A tryptophan on a helix of the target, next to a leucine and a threonine, marks the edge of the site studied here. The target is ribonuclease VapC from bacteria, the toxin half of a toxin-antitoxin pair. The binder is a nanobody of 117 residues, and both chains are numbered sequentially.

Target sequence: MKHLLDTHVAVWWLTDDRRLTRAHARVLERAERSGTPVGLSAISLWEIAKLVERRRIELDQTIDESLAELEAHPGFAVLPLSARIAVESTRLGARFPSDPVDQIIAATARCHALTLLTVDERIIESGAVAVG

Starting nanobody: DVQLVESGGGVVQPGGSLRLSCVASGYTSKSRYWGWYRQAPGKEREKVAHIFGRLFQEYADSAKGRFTISRDESKNTVYLQMNSLRPEDTAAYYCRAARNFWVKSYWGQGTLVTVSS

The two are predicted to dock like this:
């Protein structure tokens, strides 16, 4: 496992959204071809549920079914919050955005030595995590 | 335009084998998701097996070791080889295809499998 997806990249990939960059699509296609799982923070599951609740995304199935399928899929590794990740999320530096979800995702990437796939310029410019 | 047609269902004795086929027509050549589902009378539809992309395969616990999903991209066909069949495998079997995991899915009409002595 080499990569962690931020929530938007995961949603764009899974819904075939045009906002997914070609560079990220190539990384994901390579992981798929090689049988290498991609990581997803458990907090992203919550964030996806909130996006559906607020009608920011529309899914073909219930949110219950969609997240259960995602968790069961061998191409994804859902990474839980842990004490180590919680502490690390407070140590990302003053330049890192204040959003708690972003902090947990970045800390998850650090603790698992993963490259974060994101388009968020604030996360990229922070230098707090390896980005792809 | 997309149409999925299942075939290969039938009546077999316990311990027997069947091979289900699902042929896609229309614009499904870019589909990354292909799955087999089943629904027994009075029960909810459940996943049996799926392929995501080229390498990711998953099986329900009840199917592991007995069933094999495979795909022939050149024929736009997905297969379910079912071995060591049991009475509890009796159900209508449905094929599912989608371009990706959460995109709108297409479903076949189903093929009936009956396992009885």
């Amino acid at each position: 496992m080499k990569h962690l997806l931020d929530t938007h990249v995961a949603v764009w990939w899974l819904t075939d959204d045009r906002r997914l960059t070609r560079a990220h699509a190539r990384v994901l296609e390579r992981a798929e071809r090689s049988g290498t799982p991609v990581g997803l923070s458990a907090i992203s599951l919550w964030e996806i549920a909130k996006l559906v609740e607020r009608r920011r995304i529309e899914l073909d199935q219930t949110i219950d079914e969609s997240l259960a399928e995602l968790e069961a899929h061998p191409g994804f590794a859902v990474l839980p919050l842990s004490a180590r990740i919680a502490v690390e999320s407070t140590r990302l530096g003053a330049r890192f955005p204040s959003d708690p979800v972003d902090q947990i995702i970045a800390a998850t990437a650090r603790c698992h030595a993963l490259t974060l796939l994101t388009v968020d310029e604030r996360i990229i410019e922070s230098g707090a995590v390896a980005v792809g | 335009d997309v149409q999925l047609v299942e075939s290969g269902g039938g009546v077999v004795q316990p311990g027997g084998s069947l091979r289900l086929s699902c042929v896609a027509s229309g614009y499904t050549s870019k589909s990354r998701y292909w799955g087999w589902y089943r629904q027994a009378p009075g029960k909810e539809r459940e996943k049996v097996a799926h392929i995501f992309g080229r390498l990711f395969q998953e099986y329900a616990d009840s199917a592991k070791g007995r069933f094999t999903i495979s795909r022939d991209e050149s024929k736009n066909t997905v297969y379910l080889q079912m071995n060591s069949l049991r009475p509890e495998d009796t159900a209508a079997y449905y094929c599912r295809a989608a371009r990706n995991f959460w995109v709108k899915s297409y479903w076949g009409q189903g093929t009936l499998v009956t396992v009885s002595s």

The tryptophan is Trp13 of the target. Beside it, target residues Leu14, Ile48, Leu59, Leu67 and Leu70 form a greasy patch, ringed by acidic Asp16, Glu29, Glu32, Asp60 and Glu69. A loop from His73 to Gly75 and another from Gly35 to Pro37 extend the surface.

In the starting design, CDR3 of the binder covers the patch with Phe101 and Trp102, and its Arg99 pairs with the target's Asp16. Arg32 in CDR1 packs on Trp13 and pairs with Glu29 and Glu32, while Phe52, Leu55 and Phe56 in CDR2 cover the loops. Every structure and every effect on binding described here is computed, and none has been tested by experiment.

Each step applies its swaps to the reference, the best design so far.

## Step 1: F52Y + W102F + S105N

In the binder, Phe52 packs on the target's His73, and Trp102 spreads over the greasy patch from Leu14 to Leu70. Ser105, at the end of CDR3, has only marginal contact with Asp60. With the three swaps together, the modelled interface improves, and the triple variant becomes the reference. Tyr52 now reaches Glu32 as well as His73, the backbone of Asn105 hydrogen-bonds to Asp60, and Phe102 keeps Leu14, Thr15, Leu59 and Ser66 while giving up the deeper contacts. A smaller aromatic ring may suit the patch, but the three effects cannot be separated.

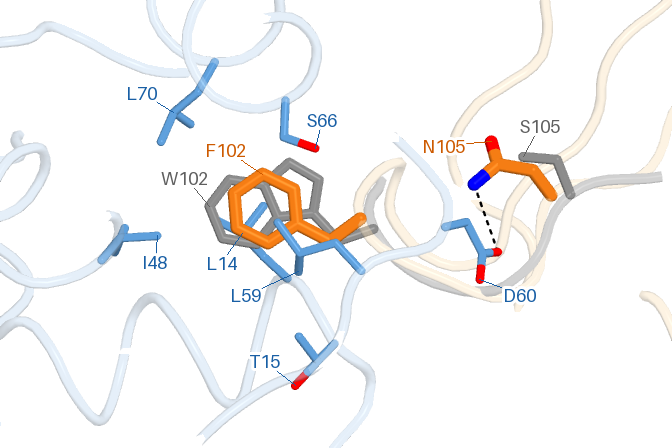
Close-up of W102F and S105N, with old side chains gray, new ones orange and target residues Leu14, Thr15, Ile48, Leu59, Asp60, Ser66 and Leu70 blue. Only one of the repeated predictions is pictured each time, with dashes for its possible hydrogen bonds; some don't hold up in repeat predictions, and the text doesn't count them.

## Step 2: L55S + F56S + F101L

Binder residues Leu55 and Phe56 lie on the target's Gly35 and Pro74 loops, and Phe101 packs on Leu14, Glu69, Leu70 and His73. Predicted binding is essentially unchanged, so the reference stays. Ser55 makes no lasting contact and Ser56 only grazes Pro74, yet Leu101 holds all four of the packing partners of Phe101. Leucine is nonpolar too, which probably explains why it can replace the ring there.

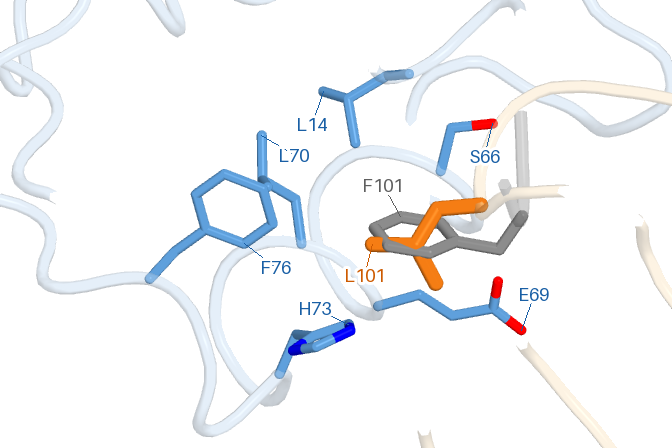
Close-up of F101L, with target residues Leu14, Ser66, Glu69, Leu70, His73 and Phe76.

## Step 3: F56Y + N100Y

Phe56 of the binder rests on the target's Gly35, Pro74 and Gly75. Asn100, in CDR3, hydrogen-bonds through its side chain to the backbone of Trp13 and packs on Trp13 and Leu14. The pair is predicted to be severely damaging, and the reference stands. The model no longer places the binder with any certainty, so there are no new contacts to interpret. The much larger side chain at 100 may be hard to fit, though F56Y could also contribute.

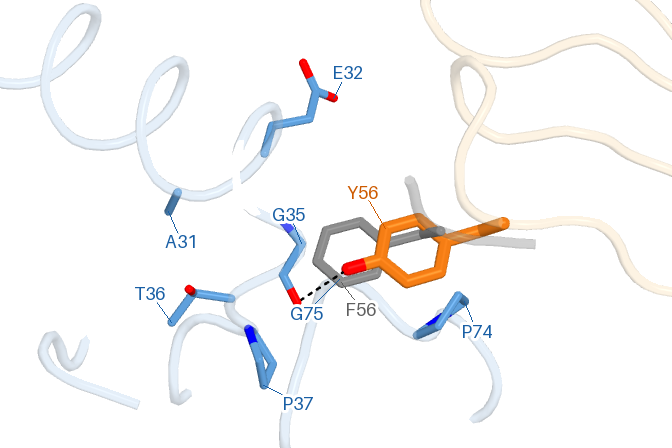
Close-up of F56Y, with target residues Ala31, Glu32, Gly35, Thr36, Pro37, Pro74 and Gly75.

## Step 4: R99I + F102W

Arg99 of the binder pairs with the target's Asp16, and Phe102 packs on Leu14, Thr15, Leu59 and Ser66. In silico, this variant performs level with the reference, which is kept. Trp102 regains Ile48, Leu67 and Leu70, while Ile99 still packs on Asp16 but has no charge to offer it. Wider packing may offset the lost ion pair.

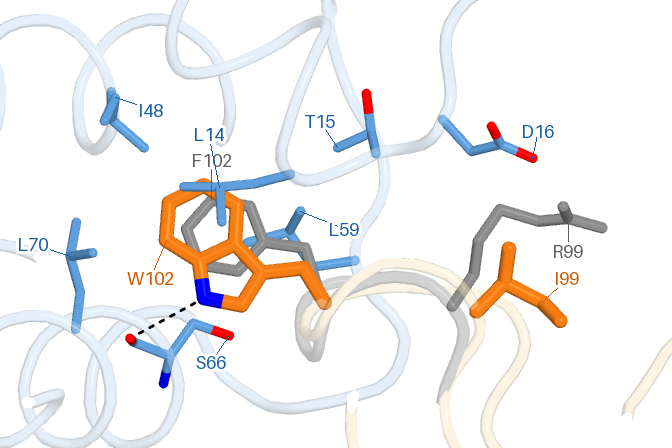
Close-up of F102W and R99I, with target residues Leu14, Thr15, Asp16, Ile48, Leu59, Ser66 and Leu70.

## Step 5: R32L + F101N + F102I

These swaps touch three anchors of the binder: Arg32, paired with the target's Glu29 and Glu32, and the neighbors Phe101 and Phe102 on the greasy patch. The variant underperforms the reference by a wide margin in silico and is dropped. No reliable placement remains. Removing a positive charge from an acidic edge and putting a polar asparagine on a nonpolar patch are both plausible causes, but the step does not separate them.

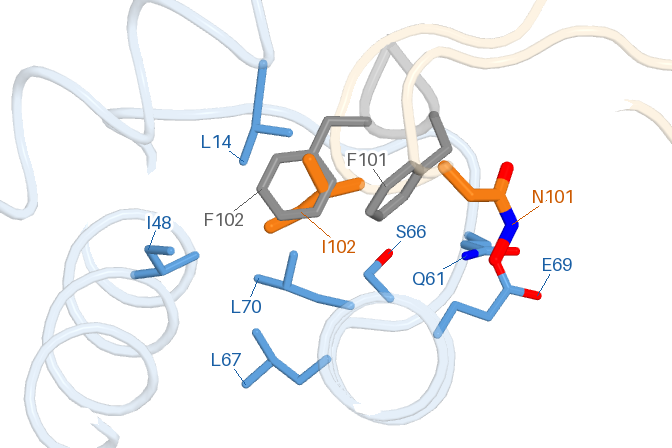
Close-up of F102I and F101N, with target residues Leu14, Ile48, Gln61, Ser66, Leu67, Glu69 and Leu70.

## Step 6: L55V + E58D

Leu55 of the binder packs on the target's Ser34 and Gly35, and Glu58, also in CDR2, only brushes Ala72 and Pro74. Together the swaps are predicted to be advantageous, and both are carried forward. Val55 keeps Gly35 alone, and Asp58 touches no more than Glu58 did. The contacts do not explain the gain.

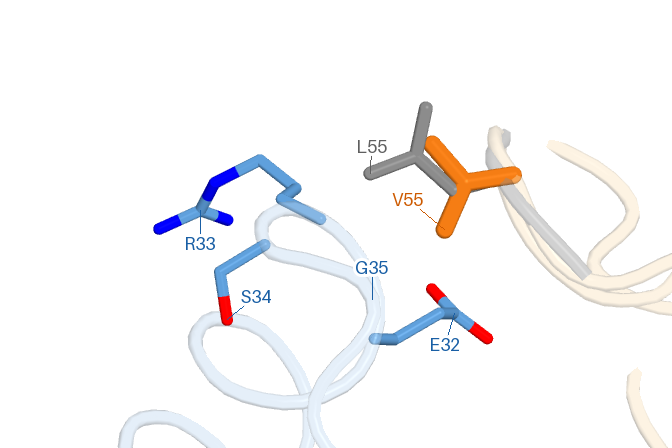
Close-up of L55V, with target residues Glu32, Arg33, Ser34 and Gly35.

## Step 7: R32K + Y33L + F101P

Arg32 of the binder packs on the target's Trp13 and pairs with Glu29 and Glu32. Its neighbor Tyr33 grazes Glu69, and Phe101 packs on Leu14, Glu69, Leu70 and His73. The modelled interaction becomes far weaker, and the reference is retained. Lys32 hardly meets Trp13 and loses both ion pairs; Pro101 gains backbone hydrogen bonds to Gln61 and Ser66 but packs only on Glu69. Lost charge pairing and lost nonpolar packing both fit the result.

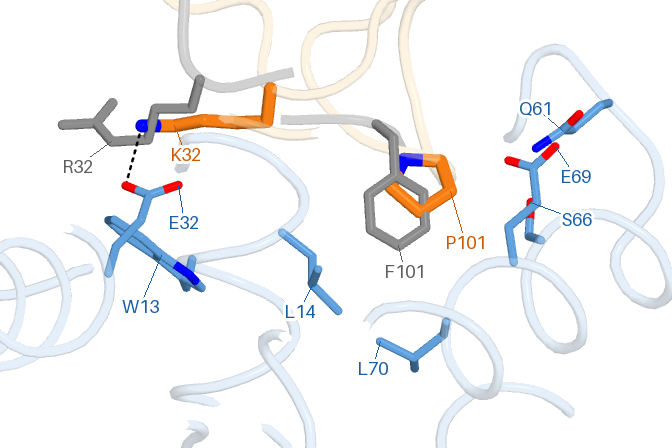
Close-up of F101P and R32K, with target residues Trp13, Leu14, Glu32, Gln61, Ser66, Glu69 and Leu70.

## Step 8: R32M + N100V

Again Arg32 is replaced, now together with Asn100, whose side chain bonds to the backbone of the target's Trp13. The modelled interface deteriorates, and the reference stays. The whole binder shifts: Met32 finds no stable partner, Val100 packs on Leu14, Glu69 and Leu70, and the binder's Lys30 takes up a salt bridge with Glu29. Methionine cannot replace arginine's charge, which may be part of the cost.

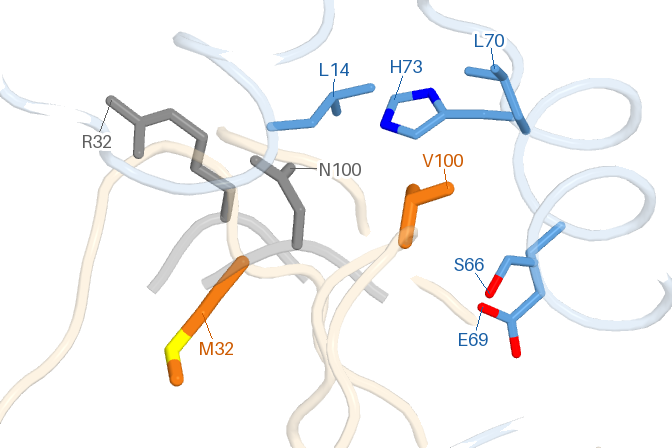
Close-up of N100V and R32M, the old binder laid onto the new pose, with target residues Leu14, Ser66, Glu69, Leu70 and His73.

## Step 9: R32K + F56I

Besides Arg32 and its acidic partners, this step alters Phe56 of the binder, which now spans the target's Glu32, Gly35 to Pro37, Pro74 and Gly75. Predicted binding is reduced, and neither swap is kept. Lys32 keeps the salt bridge with Glu32 but not the one with Glu29, nor the packing on Trp13. Ile56 retains only Gly35 and Pro74, perhaps because it lacks the broad face of a ring.

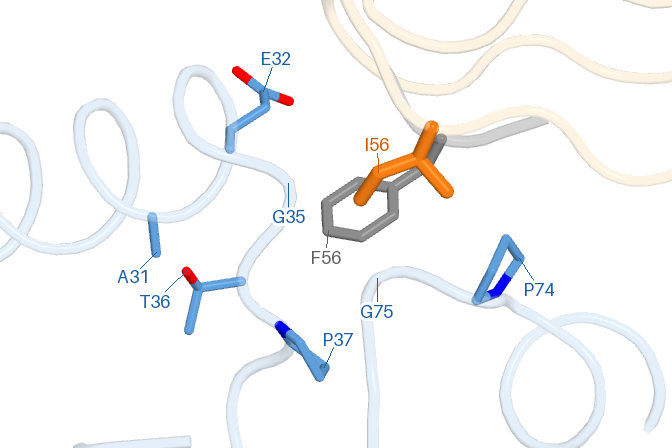
Close-up of F56I, with target residues Ala31, Glu32, Gly35, Thr36, Pro37, Pro74 and Gly75.

## Step 10: H50N + R99S + N105R

In the binder, His50 barely meets the target's Glu69, Arg99 pairs with Asp16, and Asn105 hydrogen-bonds to Asp60 through both backbone and side chain. The trio is predicted to be tolerated, with no real change, so the reference remains. Ser99 still hydrogen-bonds to Asp16, and Arg105 forms salt bridges with Asp60 and Glu69. The charge gained at 105 may make up for the one lost at 99.

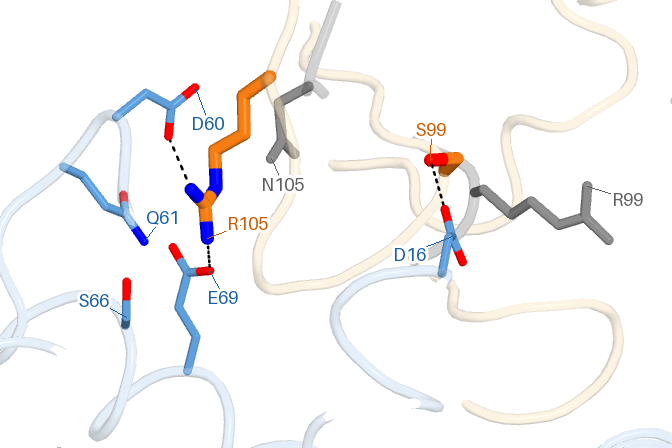
Close-up of N105R and R99S, with target residues Asp16, Asp60, Gln61, Ser66 and Glu69.

## Step 11: N100A + F101L

Asn100 of the binder holds the backbone of the target's Trp13, and Phe101 covers Leu14, Glu69, Leu70 and His73. This pair outperforms the reference by a large margin in silico, and both swaps are carried forward. Ala100 gives up the hydrogen bond and packs on Thr15 and Asp16, while Leu101 keeps every packing partner. Elsewhere, the binder's Tyr33 and Tyr52 gain hydrogen bonds to Glu32 and Glu69, though Arg32 loses its link to Glu29. A smaller residue at 100 may let the loop settle better, but the pair was not split.

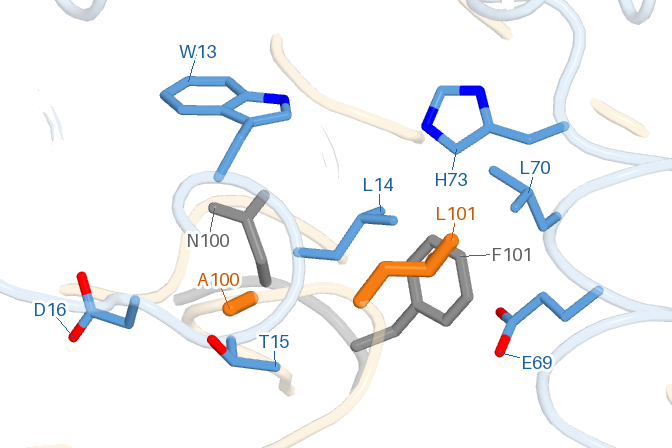
Close-up of F101L and N100A, with target residues Trp13, Leu14, Thr15, Asp16, Glu69, Leu70 and His73.

## Step 12: Q57A + R99K

Gln57, in CDR2 of the binder, just grazes the target's Pro74, and Arg99 pairs with Asp16. The variant underperforms the reference and is set aside. Lys99 keeps the salt bridge and even packs on Asp16; the losses lie elsewhere, at Tyr33 and Tyr52. The direct contacts of the swapped residues do not account for the decline.

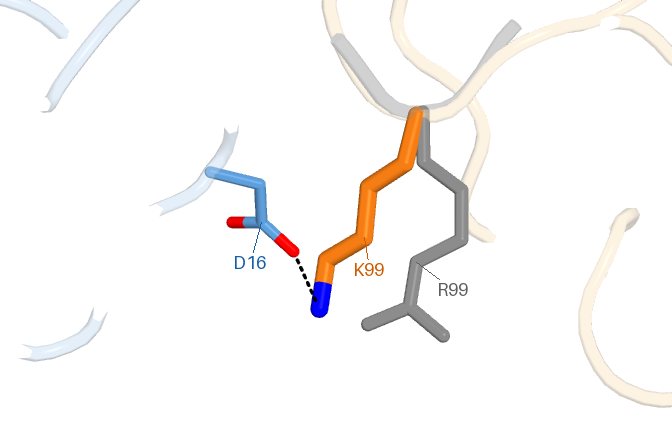
Close-up of R99K, with target residue Asp16.

## Step 13: Y52L + L101T + V103T

Tyr52 of the binder hydrogen-bonds to the target's Glu69 and packs on His73 and Pro74. Leu101 sits on Leu14 and Leu70, and Val103 packs on Thr15. Combined, the swaps are predicted to be highly damaging, and the reference holds. The binder's placement becomes unreliable. Threonine is smaller and more polar than leucine, a poor match for the greasy patch, but any of the three could be responsible.

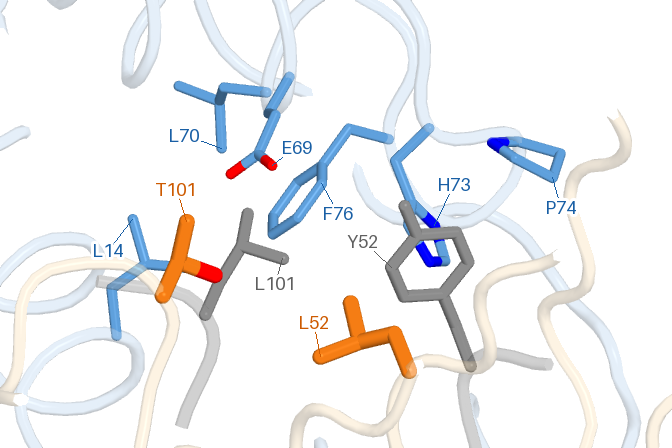
Close-up of Y52L and L101T, with target residues Leu14, Glu69, Leu70, His73, Pro74 and Phe76.

## Step 14: Y33L + R96K + R99L

Three polar links are altered here: the binder's Tyr33 to the target's Glu32, Arg96 to Glu69, and Arg99 to Asp16. The modelled interaction gets weaker, and the reference is kept. Lys96 preserves its salt bridge, but Leu33 and Leu99 have no lasting partner. Leaving Asp16 without a positive partner is one likely cost.

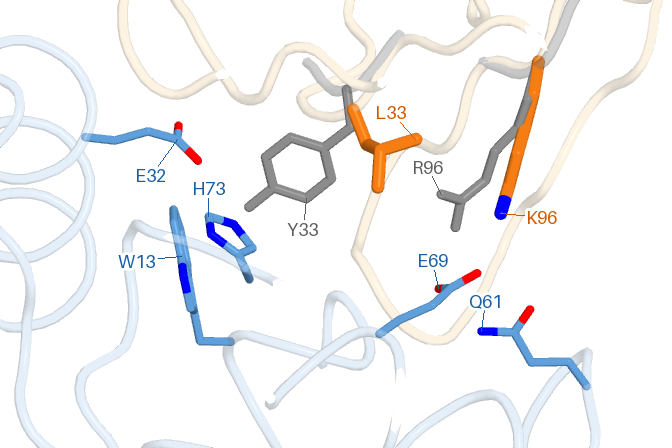
Close-up of R96K and Y33L, with target residues Trp13, Glu32, Gln61, Glu69 and His73.

## Step 15: Y33L + W34M + V103A

Y33L returns in new company. Trp34, nearby in CDR1 of the binder, has no stable contact with the target, and Val103 packs on Thr15. The modelled interface improves, and all three swaps enter the reference. Leu33 and Met34 touch nothing lasting, and Ala103 only skims Leu14, Thr15 and Asp60. The side chain of Arg32 now hydrogen-bonds to the backbone of Trp13, but other bonds are lost, so the contacts give no clear reason.

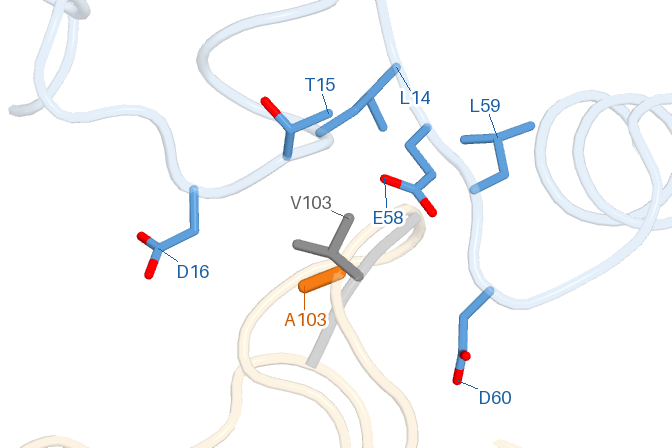
Close-up of V103A, with target residues Leu14, Thr15, Asp16, Glu58, Leu59 and Asp60.

## Step 16: R96L + F102L

Arg96 of the binder forms a salt bridge with the target's Glu69, and Phe102 packs across Leu14, Thr15, Ile48, Leu59, Ser66 and Leu70. Predicted binding is reduced, and the reference is unchanged. Leu96 contacts nothing steadily, and Leu102 keeps only Leu14 and Ser66, along with its backbone bond to Leu14. The binder's Lys47 and His50 turn to Glu69 instead, without rescuing the design. Leucine's smaller, non-aromatic side chain probably covers the patch less well.

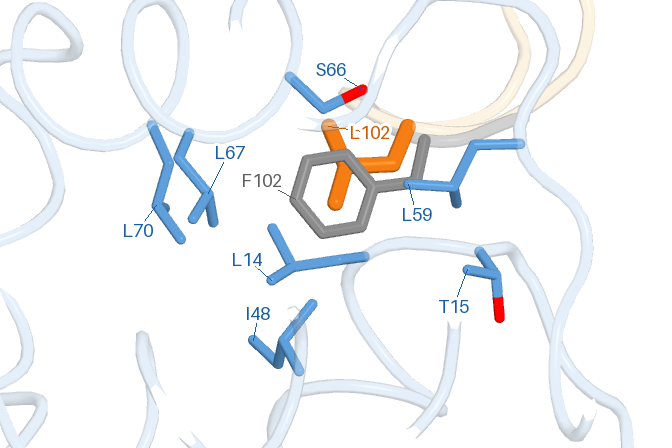
Close-up of F102L, with target residues Leu14, Thr15, Ile48, Leu59, Ser66, Leu67 and Leu70.

## The final design

The best design is the reference set in step 15, predicted to be far better than the starting nanobody.

Final nanobody: DVQLVESGGGVVQPGGSLRLSCVASGYTSKSRLMGWYRQAPGKEREKVAHIYGRVFQDYADSAKGRFTISRDESKNTVYLQMNSLRPEDTAAYYCRAARALFAKNYWGQGTLVTVSS

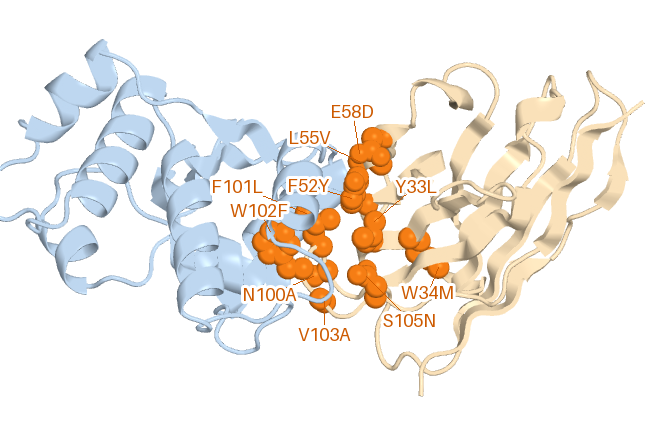
The whole final complex, target pale blue and binder pale orange, with side chains that differ from the start as orange spheres.

## What this target wants from a binder

The predictions favor a nonpolar CDR3 core on the target's Leu14 to Leu70 patch. Position 102 wants an aromatic residue: phenylalanine and tryptophan both serve, while variants with isoleucine or leucine fare worse. At 101, leucine does at least as well as phenylalanine, whereas asparagine, proline and threonine appear only in failing combinations. Position 100 seems to want something small, since alanine is in the largest gain and tyrosine in a collapse, though valine also sits in a weaker variant.

Around that core, positive charge suits the acidic rim. Arginine at 32 is the safest choice, as every variant replacing it declines, even with lysine. Arginine at 96 faces Glu69, and both variants that change it lose ground. Arginine at 99 faces Asp16, but the evidence is softer: isoleucine and serine are tolerated in some combinations, while lysine and leucine accompany losses. Asparagine at 105 bonds well to Asp60, and arginine is tolerated there.

In CDR2, tyrosine at 52 and phenylalanine at 56 cover the His73 to Gly75 loop, although serine at 56 passes once without apparent cost. Valine at 55 and alanine at 103 belong to improved designs, so more bulk is not always better. The patterns to avoid are polar or poorly packing residues on the greasy patch, and the loss of positive charge opposite the acidic rim. The binder's Arg54, close to the target's like-charged Arg33, remains a possible weak point that no step examines. Because most swaps were made together, these preferences are best read as leads for single-swap tests.